User: The target is 3-hydroxybutyryl-CoA dehydrogenase: MKVEDVKKVAVMGAGDMGHGIAEVALLAGYKVAMRDIEQRFVDKGLSRIKGSLDKLVEKQKITADNQKAMLANIKTFVDIAESVKDADFVIEAVPEIMDLKKQVFQALDKAAPKHAILASNTSNMSITEIAAVTSRPGQVVGFHFFNPAVLMKLVEVTKGGKTSEETMQVAYNLALKMNKAPVRVEKDSIGFVYNRIQAPTAILLNLILEKGEAAPMEIDAKMRKIGMPMGPYELMDYVGLDVAYHSALYFAEKLSRDYAPPSWLKAKIDAGTLGKKTGKGIFDWSKGRPEIDLSKAKEDFDPTLLIAIQVNEATKLLEGGVVKNAEEIDKAMVNGGGSAFGPFQLGKSIGYDKLAKICEDLAKKYSIKSFEPTGTLKKGKI

The starting design is a 65-residue minibinder: MPRKFDDDLDERLRAFVFDLSFFFFNGEKSDEEIEELIEDAIEIFAEVNNVEYDDELEDRFYDYF

The two are predicted to dock like this:
């Protein structure tokens, strides 16, 4: 099957991810089946799609006639078999429970046409294991959208142990047809690409506060002076400390104890001081945005520290065979993550030997194994 | 007088969107909560950089996610 043969996309799940994925497919001109376990869930999902399309019409991104045609292209279902009867590509976005995903994939395998590709939106479960419950493991693929799916461009296309190259190519090209920025992920990995590369930044920022090496004001003032609209600690409050806390727990469980949330963050969670939304977090938000006193900047704080640990983490994806080459990672971060430069483009400009030294020094200073420079980074031939 | 949008501001905008994207990636926020955060973030960028908040800035902001 080629991507041009895909006419109908089915989405299993009408929640936050499912309705958004269904909308992305509608915007790309596909016929869509959206399914959930109860009528009220699919009705809510459809209402959310209509509301989102209404805003696009208001902003003149699509016409009212475009919206009418798109809404005529979606049908809602409760029954799995009816929803995938004539589907070419099926995207599963049900809750992250392995037994549930296996049951859904068994039903999809039985009911979907023999040519259909079965994809999972999972962020952390084995595509190989999901595929193993089907009779078509070569047609099972990871197809991971980021929330909100309509907004976020990056799609991680993950190869399971038996996923065929034909299936990978159709999924990759389908993401392109959906106006997304796909990246090939050659095997399962914790945090995949985008989240994995960013994850060690939290370790360093958390340790700076935990060890009392700088006040949040001092770091954020420095970052504001070099042109950032928000420093990292203001940003943590802005999106919510509970987000940072749950991310830390995930990486601590799945990747390394180095990611364990620090005691100061746990204390904020326990006190219910979660940031902007609660009026207080790391900073006081009761009178609006915290005032950042630029005169308090920690002038010897070097933002290159953050770049070094991110580039180092990106080299682990290369060494693990998670992504084929550095160019693919750079394209994903530029096209899908909005970055002006990919991590390897930026790392080459700064000097890989300098970044390796920084990582080595950080690993020793904090006794953090996750900061140890890879052999790839130390050699600098990327 | 508002600063005209240039390549330096574009790089700053991309860096800001990149930082925001890092924290938006859990599916636990409502559509309304995400919209409010994005609208506030555009205002913050415009204010800090002395740039006019207009439809063009908003479109660039959304295009970089």
């Amino acid at each position: 099957m080629k991507v041009e043969d895909v006419k109908k996309v089915a989405v299993m799940g009408a929640g936050d991810m499912g309705h958004g994925i269904a909308e992305v497919a509608l915007l790309a001109g596909y016929k869509v089946a959206m399914r959930d376990i109860e009528q009220r869930f699919v009705d809510k999902g459809l209402s959310r799609i209509k509301g989102s399309l209404d805003k696009l019409v208001e902003k003149q991104k699509i016409t009212a006639d475009n919206q009418k045609a798109m809404l005529a292209n979606i049908k809602t279902f409760v029954d799995i078999a009816e929803s995938v009867k004539d589907a070419d590509f099926v995207i599963e976005a049900v809750p992250e429970i392995m037994d549930l995903k296996k049951q859904v994939f068994q039903a999809l395998d039985k009911a979907a046409p023999k040519h259909a590709i079965l994809a999972s939106n999972t962020s952390n479960m084995s595509i190989t294991e999901i595929a193993a419950v089907t009779s078509r493991p070569g047609q099972v693929v990871g197809f991971h959208f980021f929330n909100p799916a309509v907004l976020m461009k990056l799609v991680e296309v993950t190869k399971g142990g038996k996923t065929s190259e034909e299936t990978m190519q159709v999924a990759y090209n389908l993401a392109l047809k959906m106006n997304k920025a796909p990246v090939r992920v050659e095997k399962d990995s914790i945090g995949f690409v985008y989240n994995r590369i960013q994850a060690p930044t939290a370790i360093l920022l958390n340790l700076i506060l935990e060890k009392g090496e700088a006040a949040p004001m001092e770091i954020d003032a420095k970052m504001r002076k070099i042109g950032m609209p928000m420093g990292p600690y203001e940003l943590m409050d802005y999106v919510g400390l509970d987000v940072a806390y749950h991310s830390a727990l995930y990486f601590a469980e799945k990747l390394s104890r180095d990611y364990a949330p620090p005691s100061w963050l746990k204390a904020k969670i326990d006190a219910g001081t979660l940031g902007k939304k609660t009026g207080k977090g790391i900073f006081d938000w009761s009178k609006g945005r915290p005032e950042i006193d630029l005169s308090k900047a920690k002038e010897d704080f070097d933002p290159t520290l953050l770049i070094a640990i991110q580039v180092n983490e990106a080299t682990k994806l290369l060494e693990g065979g998670v992504v084929k080459n550095a160019e693919e990672i750079d394209k994903a971060m530029v096209n899908g993550g909005g970055s002006a430069f990919g991590p390897f483009q930026l790392g080459k400009s700064i000097g890989y030997d300098k970044l390796a030294k920084i990582c080595e020094d950080l690993a020793k200073k904090y006794s953090i194994k996750s900061f140890e420079p890879t052999g790839t980074l130390k050699k600098g031939k990327i | 007088m508002p600063r005209k949008f240039d390549d330096d501001l574009d790089e700053r905008l991309r860096a800001f969107v990149f930082d925001l994207s890092f924290f938006f990636f859990n599916g636990e926020k409502s559509d309304e909560e995400i919209e409010e955060l994005i609208e506030d973030a555009i205002e913050i960028f415009a204010e800090v950089n002395n740039v006019e908040y207009d439809d063009e800035l908003e479109d660039r902001f959304y295009d970089y996610f």

Where does it sit?

Reply: Its first helix lies along target Tyr194, Gln198, Leu235 and Val239. Its second crosses target Tyr238, and its third ends at the target's Leu151–Lys153 loop. All structures and binding changes here are computed, not measured.

User: Characterise the predicted binding outcome of R14N, F22Y and F25Y together.

Reply: Impaired binding is predicted. In the starting design's first helix, Arg14 touches target Ala340, Phe22 meets target Gln198, and Phe25 nestles against target Phe146, Met152 and Tyr194. The variant has no reliable placement, so the cause is unclear.

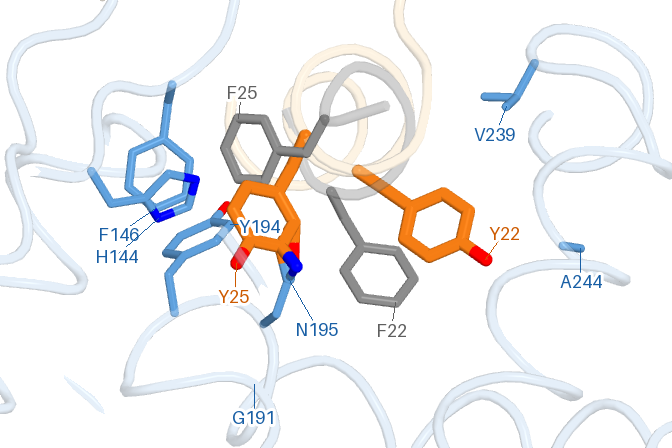
F25Y and F22Y near target Phe146, Tyr194 and Asn195, with old side chains gray, new ones orange and target residues blue. The close-ups each come from a single predicted structure, whose polar contacts are dashed; a bond that most other predictions lack is treated as absent in the text.

User: True or false: the variant with R14Q, S21R and D40W is predicted to bind less tightly than the starting design.

Reply: True, it should bind less tightly. Its position is uncertain, but tryptophan cannot keep the salt bridge from second-helix Asp40 to target Lys276. Arginine also adds bulk where Ser21 grazes target Met152 and Tyr194.

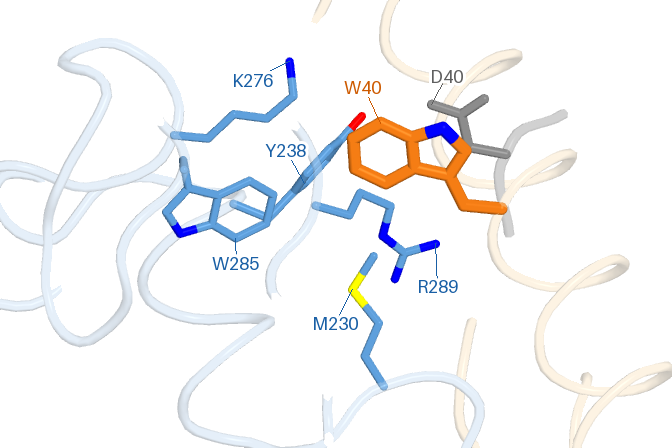
D40W near target Tyr238, Lys276 and Arg289.

User: Might I34K, D40E and V48T be expected to weaken binding?

Reply: No; binding should be similar. In the second helix, Lys34 touches target Pro148 as isoleucine does, Glu40 keeps the bridge to target Lys276, and Thr48 moves against target Pro229. The starting design remains the current lead.

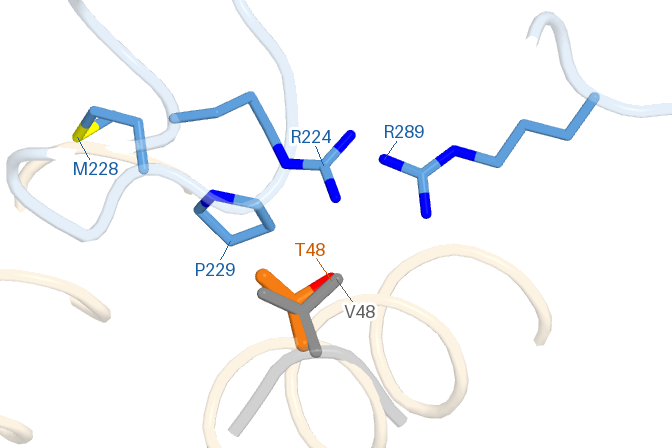
V48T beside target Arg224 and Pro229.

User: What is the expected outcome of R14K, Y64F and F65Y?

Reply: Probably much diminished binding, with no dependable pose to explain it. In the current lead, Tyr64 hardly reaches the target, while terminal Phe65 rests on target Leu151 and Met152. Lysine keeps Arg14's charge, but that is not enough in this combination.

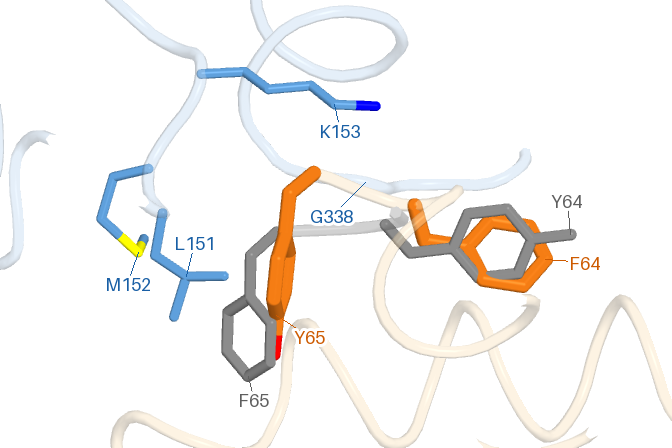
F65Y and Y64F laid onto the earlier pose, near target Leu151, Met152 and Lys153.

User: Is the variant with F22Y and F25Q a predicted upgrade or downgrade?

Reply: A predicted upgrade. Tyr22 keeps its backbone hydrogen bond to target Tyr194 and adds contact with target Asn195. Gln25 still touches target Phe146 and hydrogen-bonds to the backbone of target Asn147, which a phenyl ring cannot do. This partly polar patch may suit both side chains, and the variant becomes the current lead.

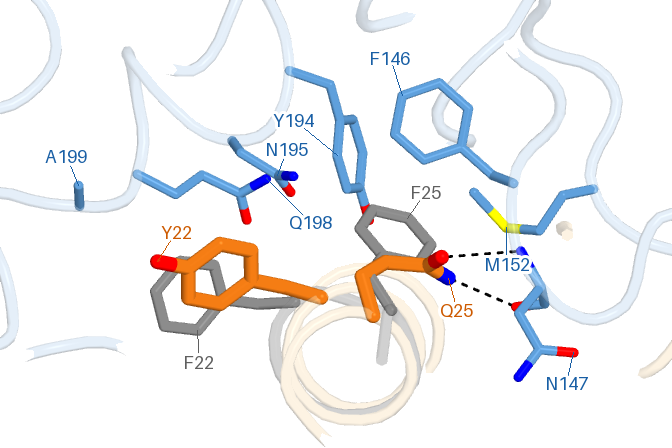
F25Q and F22Y among target Phe146, Asn147, Tyr194 and Asn195.

User: Characterise the predicted effect of S21Y with L37H.

Reply: Severely impaired binding is predicted. Second-helix His37 stays against target Tyr238, like the leucine it replaces. But Tyr21 meets target Pro148 instead of Met152, the binder shifts, and its first helix loses target Met333, Ala340 and Phe341. The ring may be too large for position 21.

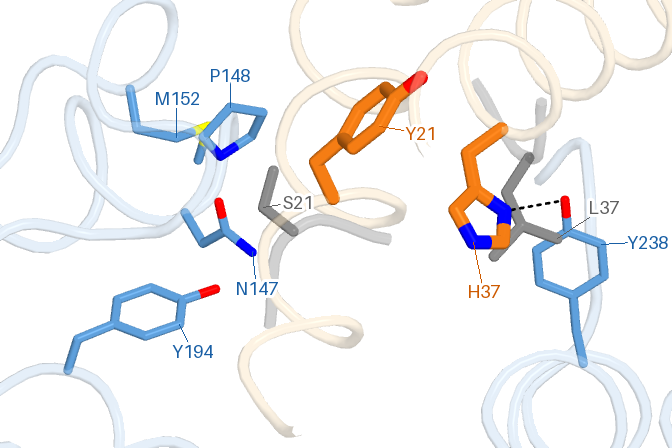
S21Y and L37H with target Pro148, Met152 and Tyr238.

User: True or false: S21G, F23L and F24L together should loosen binding.

Reply: False; tighter binding is predicted. Gly21 draws back from target Met152, Leu23 keeps target Leu235 and Val239 while giving up Met236, and Leu24 reaches Val239, which Phe24 does not. Binder Arg14 gains a hydrogen bond to the backbone of target Gly338. Smaller side chains may seat the first helix better, and all three carry into the current lead.

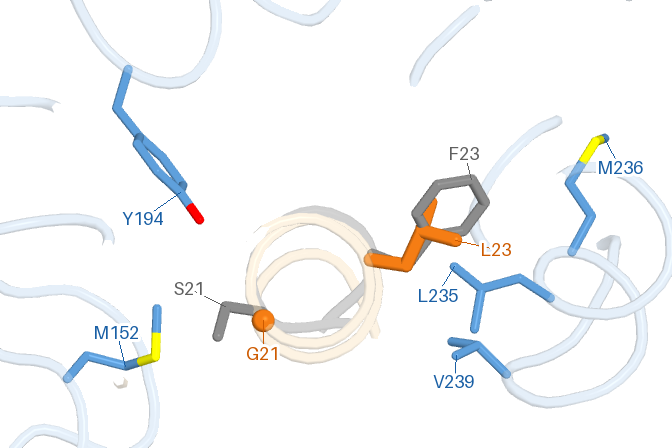
F23L and S21G near target Met152, Tyr194, Leu235 and Val239.

User: Might the variant with D31S and Y64I bind more poorly?

Reply: No; similar binding is expected. Second-helix Ser31 hydrogen-bonds to target Asp16 and Asn147, replacing aspartate's salt bridge to target Arg48, and Ile64 reaches target Gly338. Binder Arg14 loses its bond to that glycine. Gains and losses may cancel, and neither edit is kept.

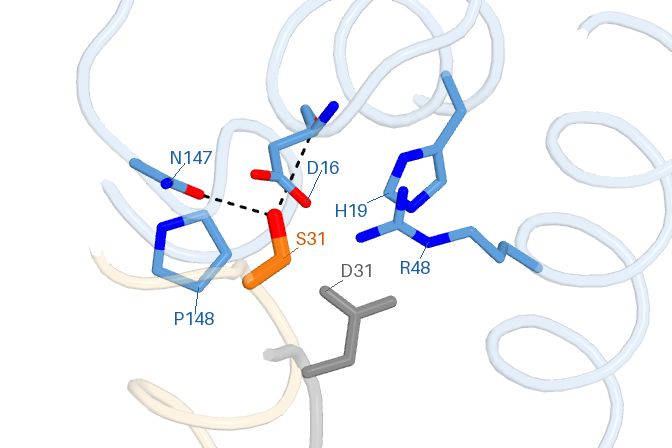
D31S among target Asp16, His19, Arg48 and Asn147.

User: What is the expected outcome of Q25N and N26Q?

Reply: Probably unchanged binding. In the current lead, Gln25 now hydrogen-bonds to target Asn195. The shorter Asn25 bonds to the backbone of target Asn147 instead, while Gln26, reaching further than asparagine, picks up target Asn195 and Ser247. The amides appear to redistribute the work, and the current lead stands.

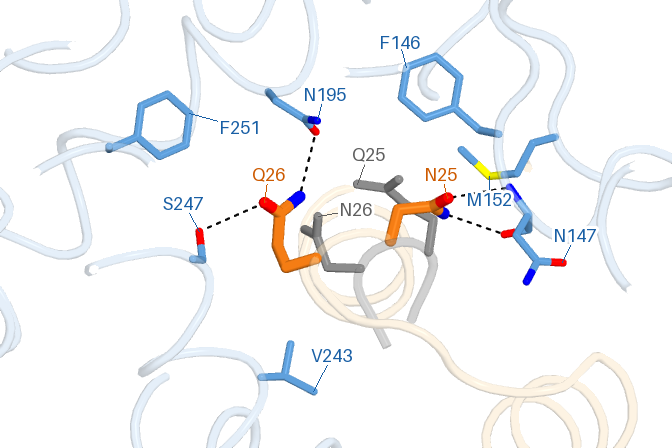
Q25N and N26Q near target Asn147, Asn195 and Ser247.

User: Are R12F and Q25N together a predicted upgrade or downgrade?

Reply: A large predicted downgrade, with no trustworthy placement. First-helix Arg12 lies against target Gly227 in the current lead. Q25N is tolerated alongside N26Q, so suspicion falls on R12F, though Asn25 might depend on its Gln26 neighbour.

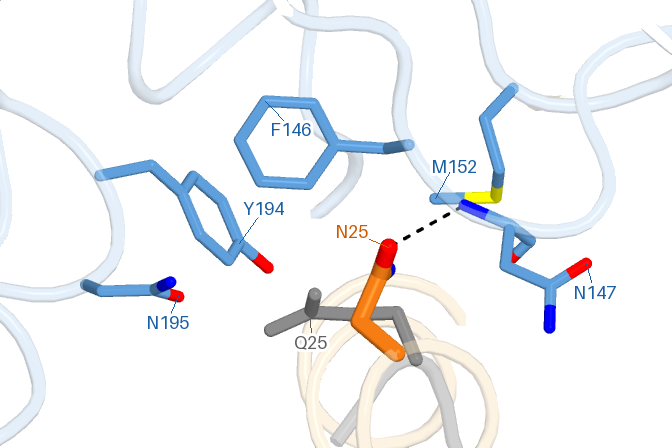
Q25N near target Phe146, Asn147 and Asn195.

User: Characterise the expected outcome of R14T with A41E.

Reply: Binding should be greatly impaired, and the pose is unresolved. Threonine probably cannot match Arg14's reach along target Gly338–Ala340. Glutamate adds bulk and charge where second-helix Ala41 sits against target Tyr238. Either could be responsible.

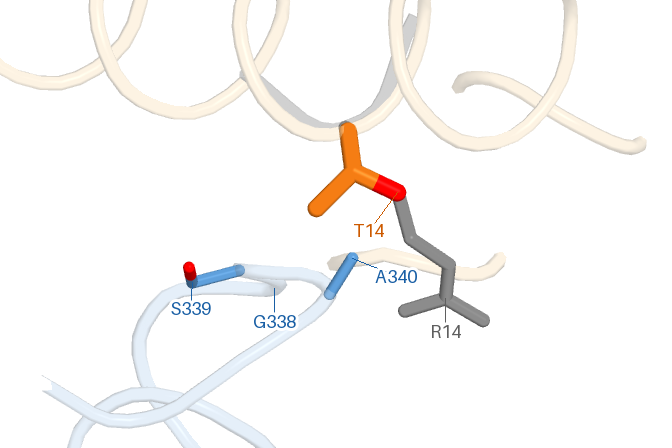
R14T laid onto the earlier pose, beside target Gly338, Ser339 and Ala340.

User: True or false: I34S and D40E give weaker predicted binding than the current lead.

Reply: False; predicted binding is stronger. Ser34 largely lets go of target Pro148, while the longer Glu40 keeps the bridge to target Lys276 and also leans on target Tyr238. Binder Arg14 adds a bond to the backbone of target Ser339. D40E also appears in an earlier neutral variant, so it cannot take sole credit. Both edits join the current lead.

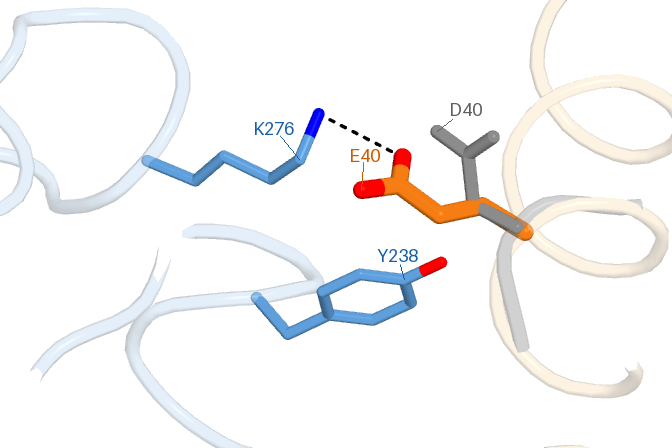
D40E beside target Tyr238 and Lys276.

User: Might F18D with Y64I be expected to bind more poorly?

Reply: Yes, far poorer binding is expected. First-helix Phe18 covers target Gln198, Met333, Gly337 and Ser339, whereas Asp18 offers only a hydrogen bond to that serine. Ile64 again touches target Gly338. Since Y64I is tolerated with D31S, losing the ring is the likelier cause.

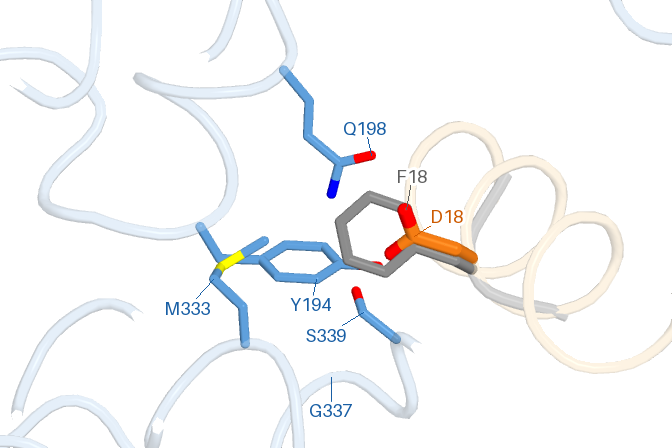
F18D among target Gln198, Met333, Gly337 and Ser339.

User: What is the expected outcome of R12F and G21V?

Reply: Probably much weaker binding. Phe12 adds target Ile226 to the Gly227 contact, and Val21 presses on target Met152 and Tyr194, which glycine only skims. Binder Gln25 loses its hold on target Tyr194 and Asn195. Crowding by valine is plausible, but both variants with R12F fare badly too.

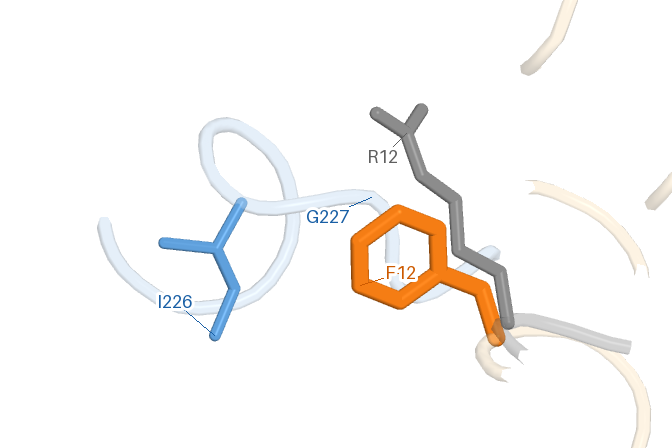
R12F beside target Ile226 and Gly227.

User: Is the variant with F18D and D31S a predicted upgrade or downgrade?

Reply: A predicted downgrade. Asp18 hydrogen-bonds to target Tyr194, Gln198 and Ser339 but loses target Met333. Ser31 gives up the bond that Asp31 now makes to target His19. The new polar bonds apparently cannot repay the lost hydrophobic contact and the cost of stripping water from a carboxylate.

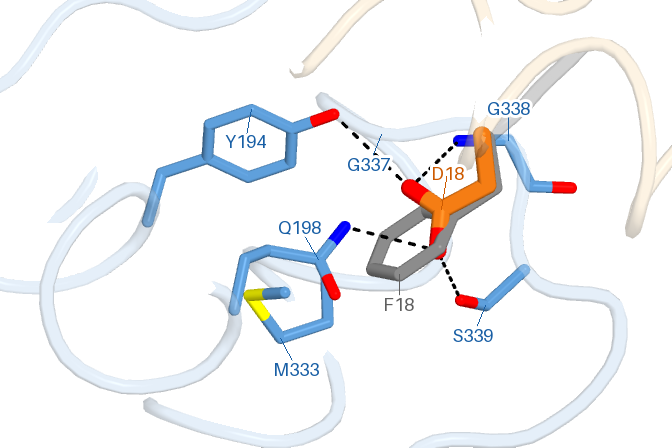
F18D among target Tyr194, Gln198, Met333 and Ser339.

User: Characterise the predicted outcome of F18D with G21V.

Reply: Strongly impaired binding is predicted. Asp18 bonds to the backbone of target Gly338 and Ser339, again leaving Met333, and Val21 again pushes against target Met152 and Tyr194. Binder Arg14 loses target Ser339. Both edits may unsettle the first helix, and neither is kept.

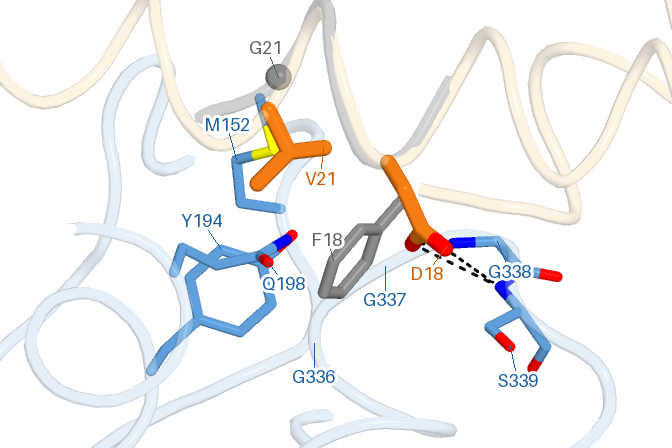
F18D and G21V near target Met152, Tyr194, Gly338 and Ser339.

User: Which design is best overall, and what does this target want?

Reply: The best carries S21G, F22Y, F23L, F24L, F25Q, I34S and D40E. It has a confidently modelled interface and far better predicted binding than the start: MPRKFDDDLDERLRAFVFDLGYLLQNGEKSDEESEELIEEAIEIFAEVNNVEYDDELEDRFYDYF

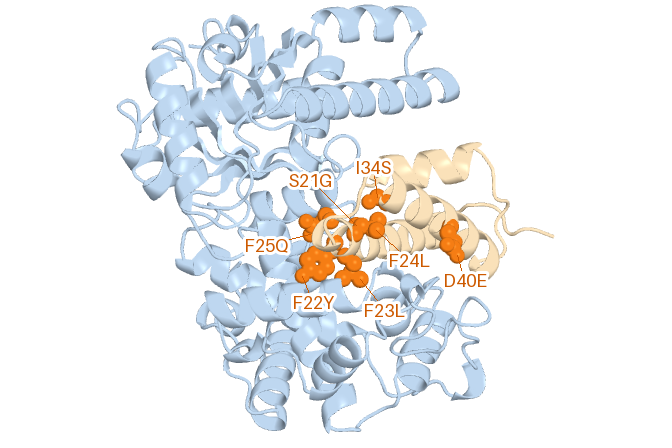
The final complex, with the target pale blue, the binder pale orange and side chains that differ from the start as orange spheres.

The predictions favor a closely seated first helix, though edits always come in groups, so individual preferences are inferred. That helix does best with Arg14 bonding to the target's Gly338–Ser339 backbone, a hydrophobic ring at 18 against target Met333, and tiny glycine at 21. Tyr22 and an amide at 25 suit the partly polar patch around target Tyr194 and Asn195, while Leu23 suits hydrophobic target Leu235 and Val239.

In the second helix, the predictions favor keeping Leu37 and Ala41 against target Tyr238, with an acid at 40 facing target Lys276. Binder positions 31, 34, 48 and 64 seem more forgiving. They argue against replacing Arg14 or placing phenylalanine at 12, aspartate at 18 or anything larger than serine at 21, even when the change adds contacts.